The starting design was a 118-residue nanobody (VHH), modelled against a Verrucomicrobiota protein containing an AMP-activated protein kinase glycogen-binding domain.

Target sequence, possibly one domain of the protein: MKWNRLRRKNMKTKGEKVYTSFELKAPSAEEVMVCGDFTEWESKARRLRRLKSGLWKATLKLPRGDHQYRFKVDGMWLNDPSCSGQIDNGLGGLNSIVTVE

Starting nanobody: QVQLVESGGGLVQPGGSLRLSCVDSRSISSIYQMNWYRQAPGKERELVAALLANGGTEYADSVKGRFTISRDNAKNTVYLQMRDLKPEDTAVYYCNLFDFDAGKPSPWGQGTQVTVSS

Structure prediction before any mutation:
Amino acid sequence: MKWNRLRRKNMKTKGEKVYTSFELKAPSAEEVMVCGDFTEWESKARRLRRLKSGLWKATLKLPRGDHQYRFKVDGMWLNDPSCSGQIDNGLGGLNSIVTVE
Amino acid sequence: QVQLVESGGGLVQPGGSLRLSCVDSRSISSIYQMNWYRQAPGKERELVAALLANGGTEYADSVKGRFTISRDNAKNTVYLQMRDLKPEDTAVYYCNLFDFDAGKPSPWGQGTQVTVSS
Repeated sequence: MKWNRLRRKNMKTKGEKVYTSFELKAPSAEEVMVCGDFTEWESKARRLRRLKSGLWKATLKLPRGDHQYRFKVDGMWLNDPSCSGQIDNGLGGLNSIVTVE
Repeated sequence: QVQLVESGGGLVQPGGSLRLSCVDSRSISSIYQMNWYRQAPGKERELVAALLANGGTEYADSVKGRFTISRDNAKNTVYLQMRDLKPEDTAVYYCNLFDFDAGKPSPWGQGTQVTVSS
């Protein structure tokens, strides 16, 4: 797949894990998940916790480098609107990218 | 309080075309994601196409090059243009949307049946 063919071979794909936050405003949602390369996509999707403000949040410890992800909100797939990076996922769509530094 | 209504389904021969419509009777935020899904009997609902918040589009591999999602802002309507239809496209088609300003997903509608048969 195209994203596993990235040519970045520097320290960004190795090293220590760093706390990385995922947030989405969804006060009316019943369930928000984050799915990414770091969760084996849907297999180990991480459930976010809803705060009183209606913001959903999870913090994950990820290795340095770029990671692809999407949100799933009550069964609806969403790209992260606050994320500017995108990579062709080979599935006919774009995933959001978070860079862990 | 977004309620979407799907329409435009029907019976069509293989190779035919249909255009599905997803209508919201209210003005909605210009910042949203709209998805089309389909569900064949006994199968899970699957994502078919998406109109992203940044204006980009996304398609499942099984429909890429045959289906086109688009929006007519004057009519508050999102379309799914389906061309070169195949029997495996037979399903109930649903749209939903997420309004990023309100942080609110739409409920599922009743859908519109597409049947591709000789």

Residues are numbered sequentially along each chain, not by an antibody scheme. All structures and binding effects were predicted by evaluating computer-generated interfaces, and none was measured.

The binder lay against the target's Met76 to Asn79 stretch, hydrogen bonding to its backbone through Gln33 and Asn35 of CDR1 and the framework's Tyr37. To one side, CDR3 covered a largely nonpolar patch and reached target Lys25. To the other, CDR2 and the adjoining framework met target Arg70 and the loop from Leu91 to Gly93.

The first design put histidine in place of Leu52 in CDR2 and tryptophan in place of Leu97 in CDR3. Leu52 had rested against target Asn79, while Leu97 only grazed target Met76. The design ranked worse than the start. It could not be placed reliably on the target, and either ring might have been an awkward fit.

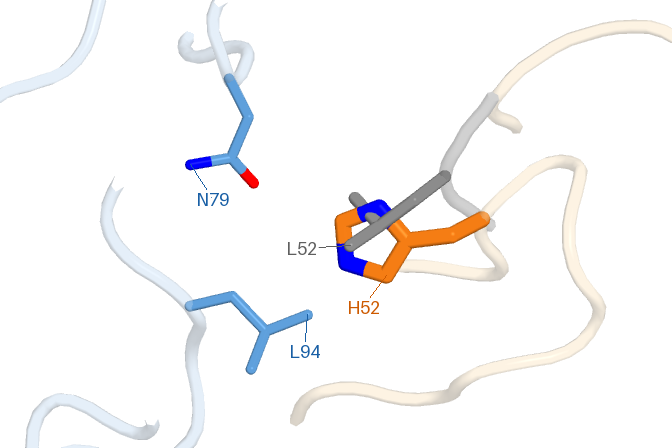
Histidine in place of binder Leu52 near target Asn79 and Leu94, with the old side chain gray, the new one orange and target residues blue. Each close-up shows one of several predicted models, with close polar atoms joined by dashes; the text follows the consensus of the predictions, so the two can differ.

Next came glutamate in place of Gln33, the CDR1 residue that hydrogen bonded to the backbone of target Trp77 and Asn79 and touched Leu78. Predicted affinity fell sharply, and no dependable binding mode emerged. Glutamate keeps glutamine's shape but trades its hydrogen-bond donor for a negative charge, probably a poor match for backbone carbonyl oxygens.

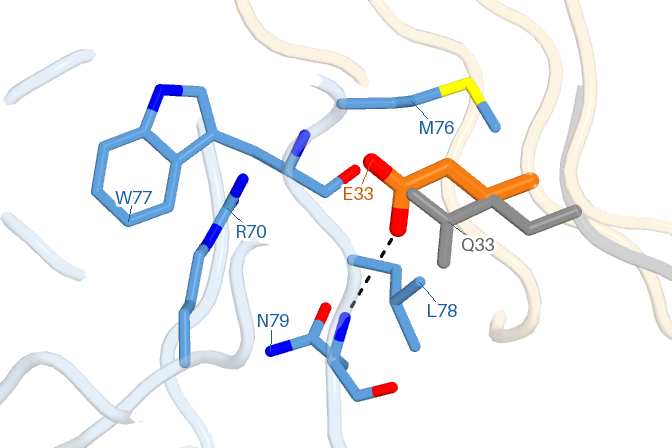
Glutamate in place of binder Gln33, with target Arg70 and Met76 to Asn79.

Tyrosine was tried in place of Asn96, which sat at the base of CDR3 against target Met76. This design underperformed the start in silico, and its position was uncertain. An aromatic ring can pair well with methionine, but there may have been too little room here.

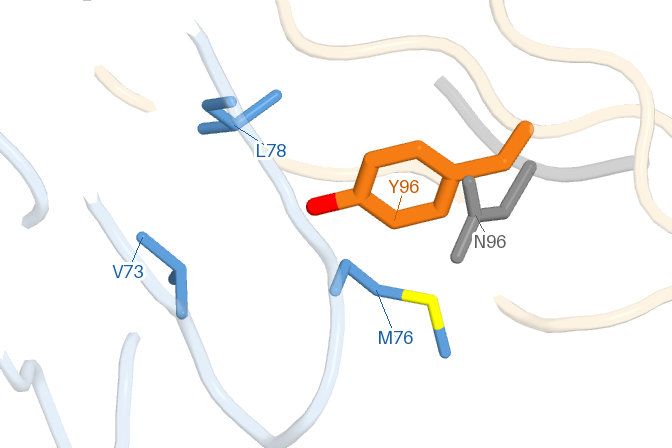
Tyrosine in place of binder Asn96, with target Val73, Met76 and Leu78.

Serine in place of Phe100 removed a CDR3 ring that lay against target Leu24, Leu78 and Pro81. The design ranked about level with the start, which remained the best design so far. Serine made no lasting contact, and binder Asp101 lost its backbone hydrogen bond to target Lys25. However, binder Tyr37 and Pro105 picked up target Met76, and binder Lys104 met target Ser28, perhaps offsetting the losses.

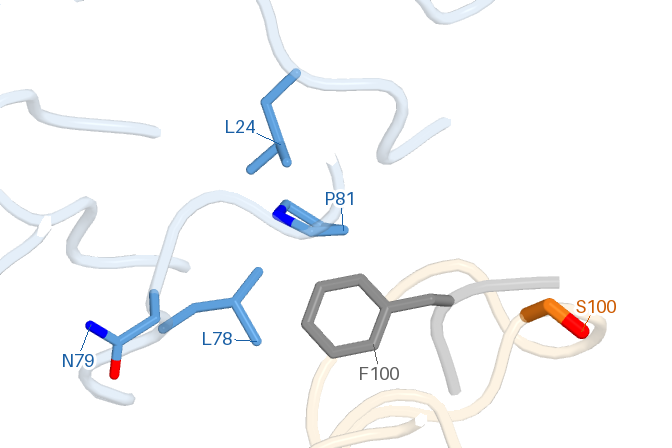
Serine in place of binder Phe100, with target Leu24, Leu78, Asn79 and Pro81.

Valine in place of Asn35 was combined with leucine in place of Gly103. Asn35 had hydrogen bonded to the backbone of target Trp77, and Gly103, in CDR3, had skimmed the target from Lys25 to Ser28. The pair was predicted to bind far worse, with no settled placement. Valine's side chain cannot hydrogen bond and leucine could have crowded the loop, but the effects could not be separated.

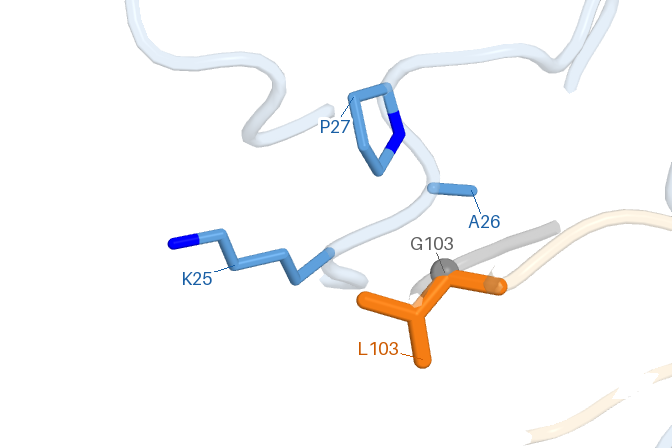
Leucine in place of binder Gly103, with target Lys25, Ala26 and Pro27.

Another design paired leucine in place of Gly103 with tyrosine in place of Leu52, the residue against target Asn79. It ranked far below the start. Its orientation was unresolved, and added bulk at either site could have been responsible.

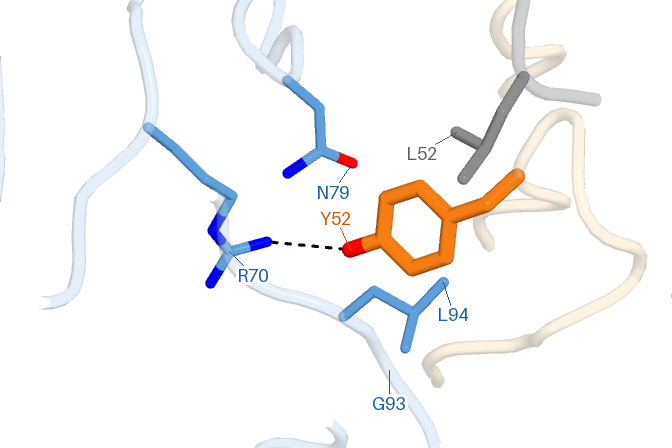
Tyrosine in place of binder Leu52, with target Arg70, Asn79, Gly93 and Leu94.

Alanine in place of Gly103, on its own, added just a methyl group beside the target's Lys25 to Ser28 segment. Predicted affinity dropped steeply, and the complex had no reliable arrangement. The faint original contacts did not explain so large an effect. CDR3 may have needed a very close approach here, or backbone angles that only glycine adopts easily.

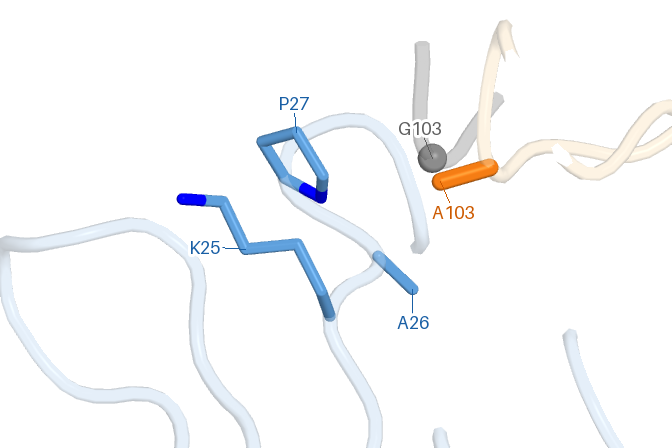
Alanine in place of binder Gly103, with target Lys25, Ala26 and Pro27.

Histidine went in place of Phe98, whose ring projected from CDR3 onto target Ala26, Val73, Met76 and Leu78. The design underperformed by a wide margin in silico and could not be positioned with confidence. Histidine's smaller, polar ring was probably a poor partner for those nonpolar side chains.

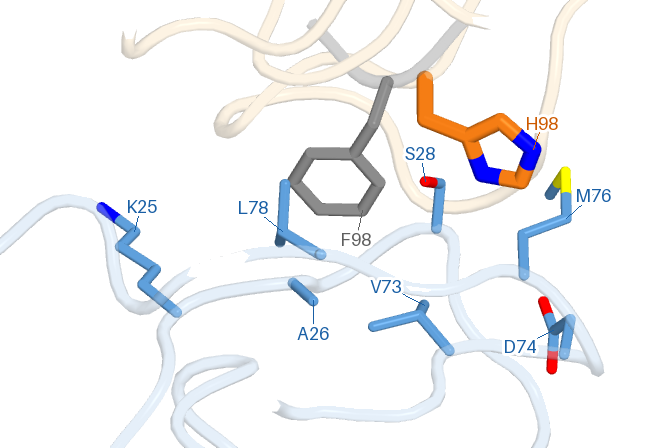
Histidine in place of binder Phe98, with target residues including Ala26, Val73, Met76 and Leu78.

Leucine in place of Phe98 offered the same patch a nonpolar, branched side chain. This design was predicted to bind much worse than the start, again without a clear binding mode. Hydrophobicity alone seemed insufficient, suggesting that the reach and flat face of the phenyl ring mattered.

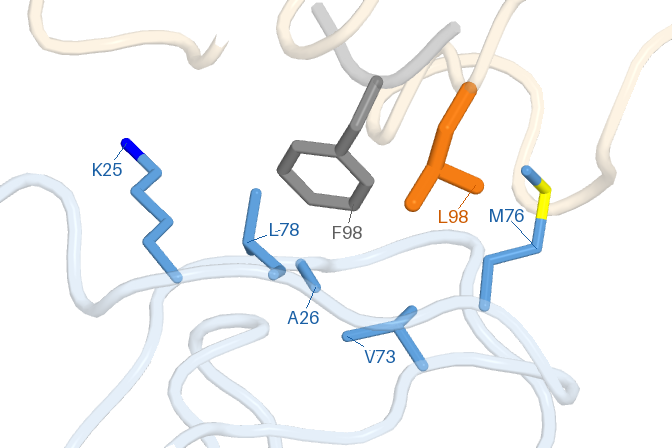
Leucine in place of binder Phe98, with target Lys25, Ala26, Val73, Met76 and Leu78.

Aspartate in place of Asn35 altered the CDR1 side chain that bonded to the backbone of target Trp77. The design ranked worse, and its placement was doubtful. Like the valine tried earlier, aspartate lacks a side-chain donor, so the amide may have been what this site required.

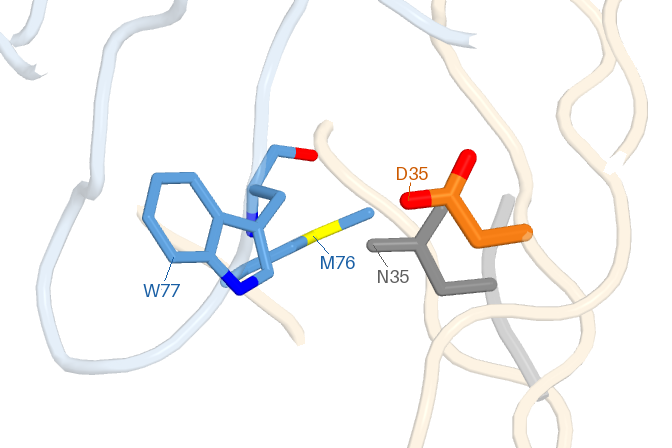
Aspartate in place of binder Asn35, with target Met76 and Trp77.

Within CDR2, isoleucine in place of Ala53 came with serine in place of Glu58. Ala53 had no persistent target contact, whereas Glu58 formed a salt bridge with target Arg70 and touched Gly93. Predicted affinity fell a long way, and no trustworthy complex formed. A strained loop or the lost salt bridge could have contributed, but this design could not distinguish them.

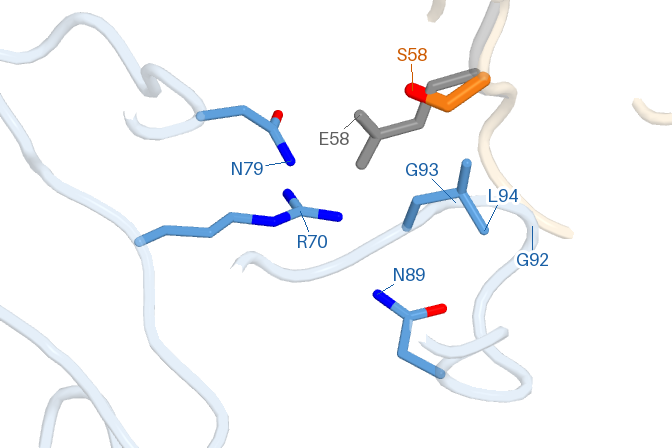
Serine in place of binder Glu58, overlaid on the earlier design's pose, with target residues including Arg70, Gly93 and Leu94.

Alanine in place of Leu97 shortened the CDR3 side chain that only brushed target Met76. The design outperformed the start in silico and became the best design so far, so Ala97 was carried forward. Alanine's own contact with Met76 was just as faint. Elsewhere, binder Tyr32 settled onto target Leu78 and Pro81 and binder Gln33 reached target Met76, while Phe100 left target Leu78 and Asp101 lost its bond to target Lys25. The benefit was probably indirect, with the smaller residue letting CDR1 and CDR3 reseat.

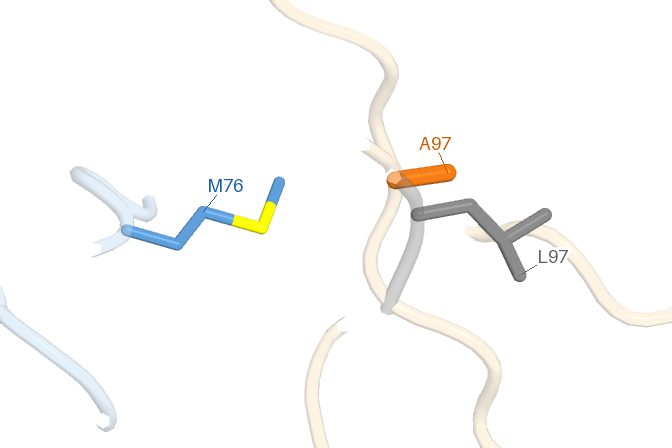
Alanine in place of binder Leu97, with target Met76.

On that background, serine in place of Glu58 was tried alone. The glutamate by now lay against target Leu94, without its original salt bridge. Predicted affinity rose, and Ser58 joined Ala97 in the best design so far. Serine hydrogen bonded to target Asp88 and the backbone of Gly93 and nestled against Gly93 and Leu94, while binder Asn35 gained contact with target Met76. A short, neutral hydroxyl likely suited this loop better than a long carboxylate near Asp88. The earlier design with this serine had also carried Ile53 and Leu97, so context evidently mattered.

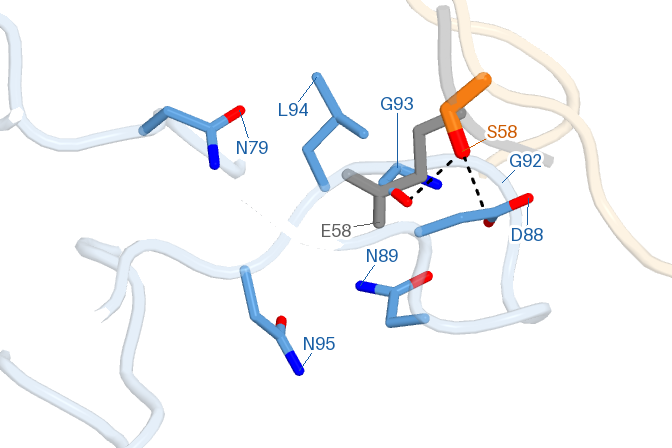
Serine in place of binder Glu58, with target residues including Asp88, Gly92, Gly93 and Leu94.

Serine was then put in place of Phe98, which at this stage covered target Ala26, Met76 and Leu78. The design ranked far worse than the best design so far and had no well-defined position. So small and polar a residue presumably left the patch unfilled.

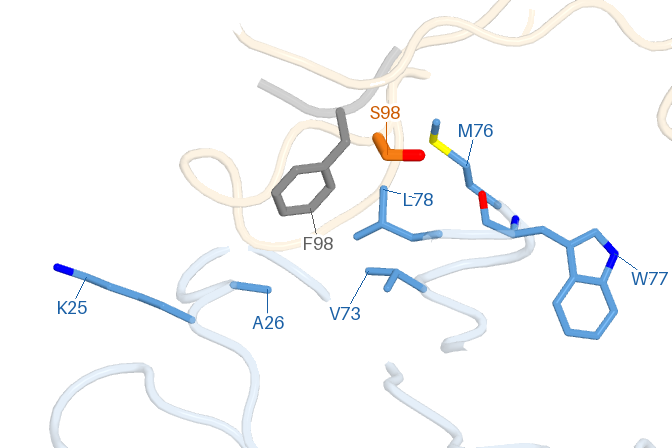
Serine in place of binder Phe98, overlaid on the earlier design's pose, with target residues including Ala26, Met76 and Leu78.

Threonine in place of Gly56 accompanied arginine in place of Tyr59, both in CDR2. Gly56 had no regular partner, and Tyr59 lightly touched target Asp88 and Gly90 to Gly92. The design was predicted to bind better, and both edits were kept in the best design so far. Thr56 rested on target Leu94, while Arg59 only grazed Asp88, Gly90 and Gly92. Binder Ser58 gained a hydrogen bond to the backbone of target Gly92, and binder Asn35 lost its contact with target Met76. Threonine's nonpolar contact or arginine's charge near an aspartate may have helped, but neither edit was tested alone.

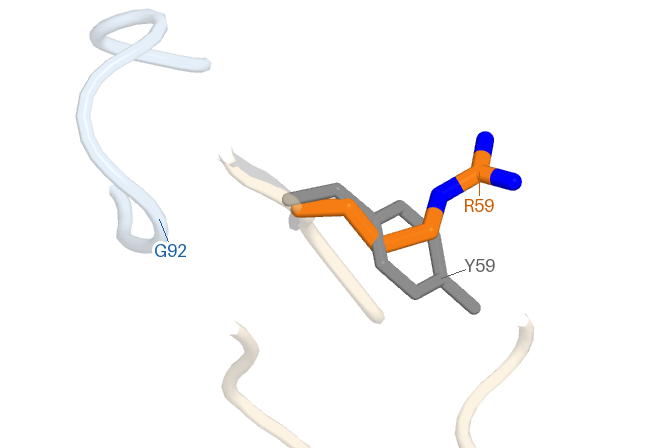
Arginine in place of binder Tyr59, with target Gly92.

Isoleucine in place of Phe98 again changed the residue spanning target Ala26, Met76 and Leu78. It underperformed the best design so far heavily in silico. Isoleucine reached only Leu78, and binder Gln33, Asn35 and Leu47 all lost their interactions with target Trp77. New contacts, from binder Ala102 to target Ser28 and binder Trp108 to target Met76, did not make up for this. The phenyl ring apparently helped hold the neighbouring interface in register.

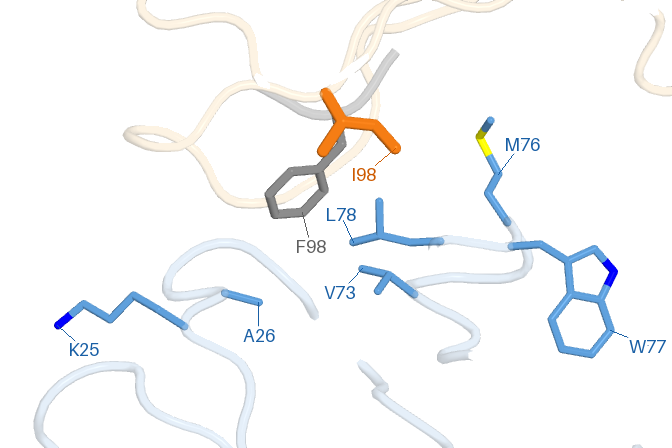
Isoleucine in place of binder Phe98, with target residues including Ala26, Met76, Trp77 and Leu78.

Threonine went in place of Gly103, whose backbone now hydrogen bonded to that of target Ser28 and Ala29. The design was predicted to bind far worse and could not be seated reliably. As with alanine and leucine, a side chain here probably obstructed the approach or distorted the loop.

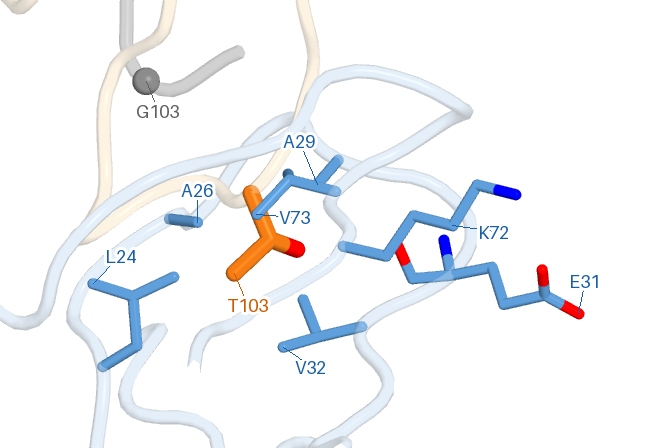
Threonine in place of binder Gly103, overlaid on the earlier design's pose, with target residues including Ala26, Ala29 and Val73.

Methionine in place of Leu52 was paired with tyrosine in place of Pro105. Leu52 now lay against target Leu94, and Pro105, in CDR3, against target Val73, Asp74 and Met76. Predicted affinity fell markedly. The binder shifted, with Met52 meeting target Asn79 and Tyr105 touching target Met76 and bonding to its backbone. Binder Tyr37, Leu47 and Phe98 gained contacts, but Tyr32 lost its hold on target Leu78, Asn79 and Pro81. That loss may have outweighed the gains, though it could not be assigned to either edit.

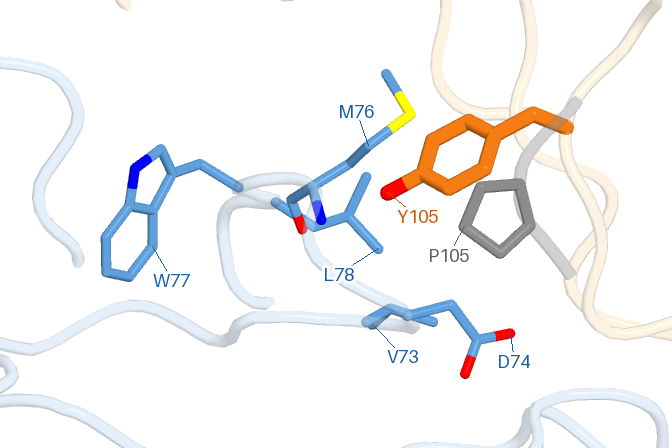
Tyrosine in place of binder Pro105, with target Val73, Asp74 and Met76 to Leu78.

The best design overall carried threonine in place of Gly56, serine in place of Glu58, arginine in place of Tyr59 and alanine in place of Leu97. It ranked far better than the start, and its interface was predicted with confidence.

Final nanobody: QVQLVESGGGLVQPGGSLRLSCVDSRSISSIYQMNWYRQAPGKERELVAALLANGTTSRADSVKGRFTISRDNAKNTVYLQMRDLKPEDTAVYYCNAFDFDAGKPSPWGQGTQVTVSS

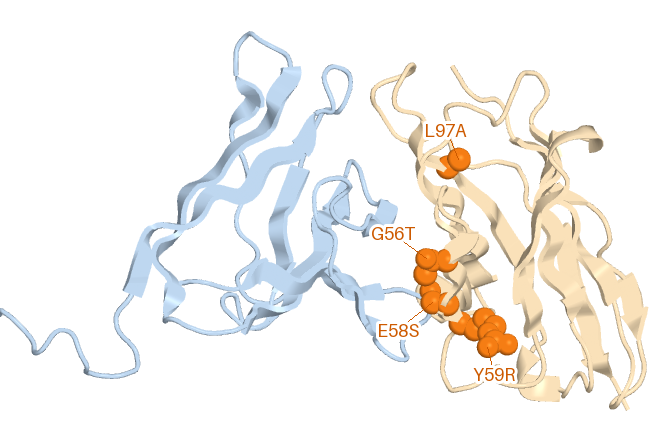
The whole final complex, with the target pale blue, the binder pale orange and side chains that differ from the start as orange spheres.

The predictions favored a binder anchored on the target's Met76 to Asn79 stretch. That meant neutral amides at binder positions 33 and 35 for the target backbone, and phenylalanine at 98 across target Ala26, Met76 and Leu78. Binder Tyr32 and Leu47 added packing on target Pro81 and Trp77, respectively. In CDR3, the predictions favored glycine at 103 against target Ser28 and Ala29, a small residue at 97 and asparagine over tyrosine at 96, while the ring at 100 was dispensable in the starting design. For the target's Asp88 to Leu94 loop, they favored serine at 58 once Ala97 was present, and Thr56 with Arg59 as a pair, supported by a salt bridge from binder Lys64 to target Asp88.

The predictions argued against acidic residues at 33 or 35, polar or aliphatic substitutes for Phe98, and added side chains at 103. Replacing Leu52 or Pro105, or enlarging Ala53, also fared poorly in silico, but only in combined edits, so those cautions were less certain.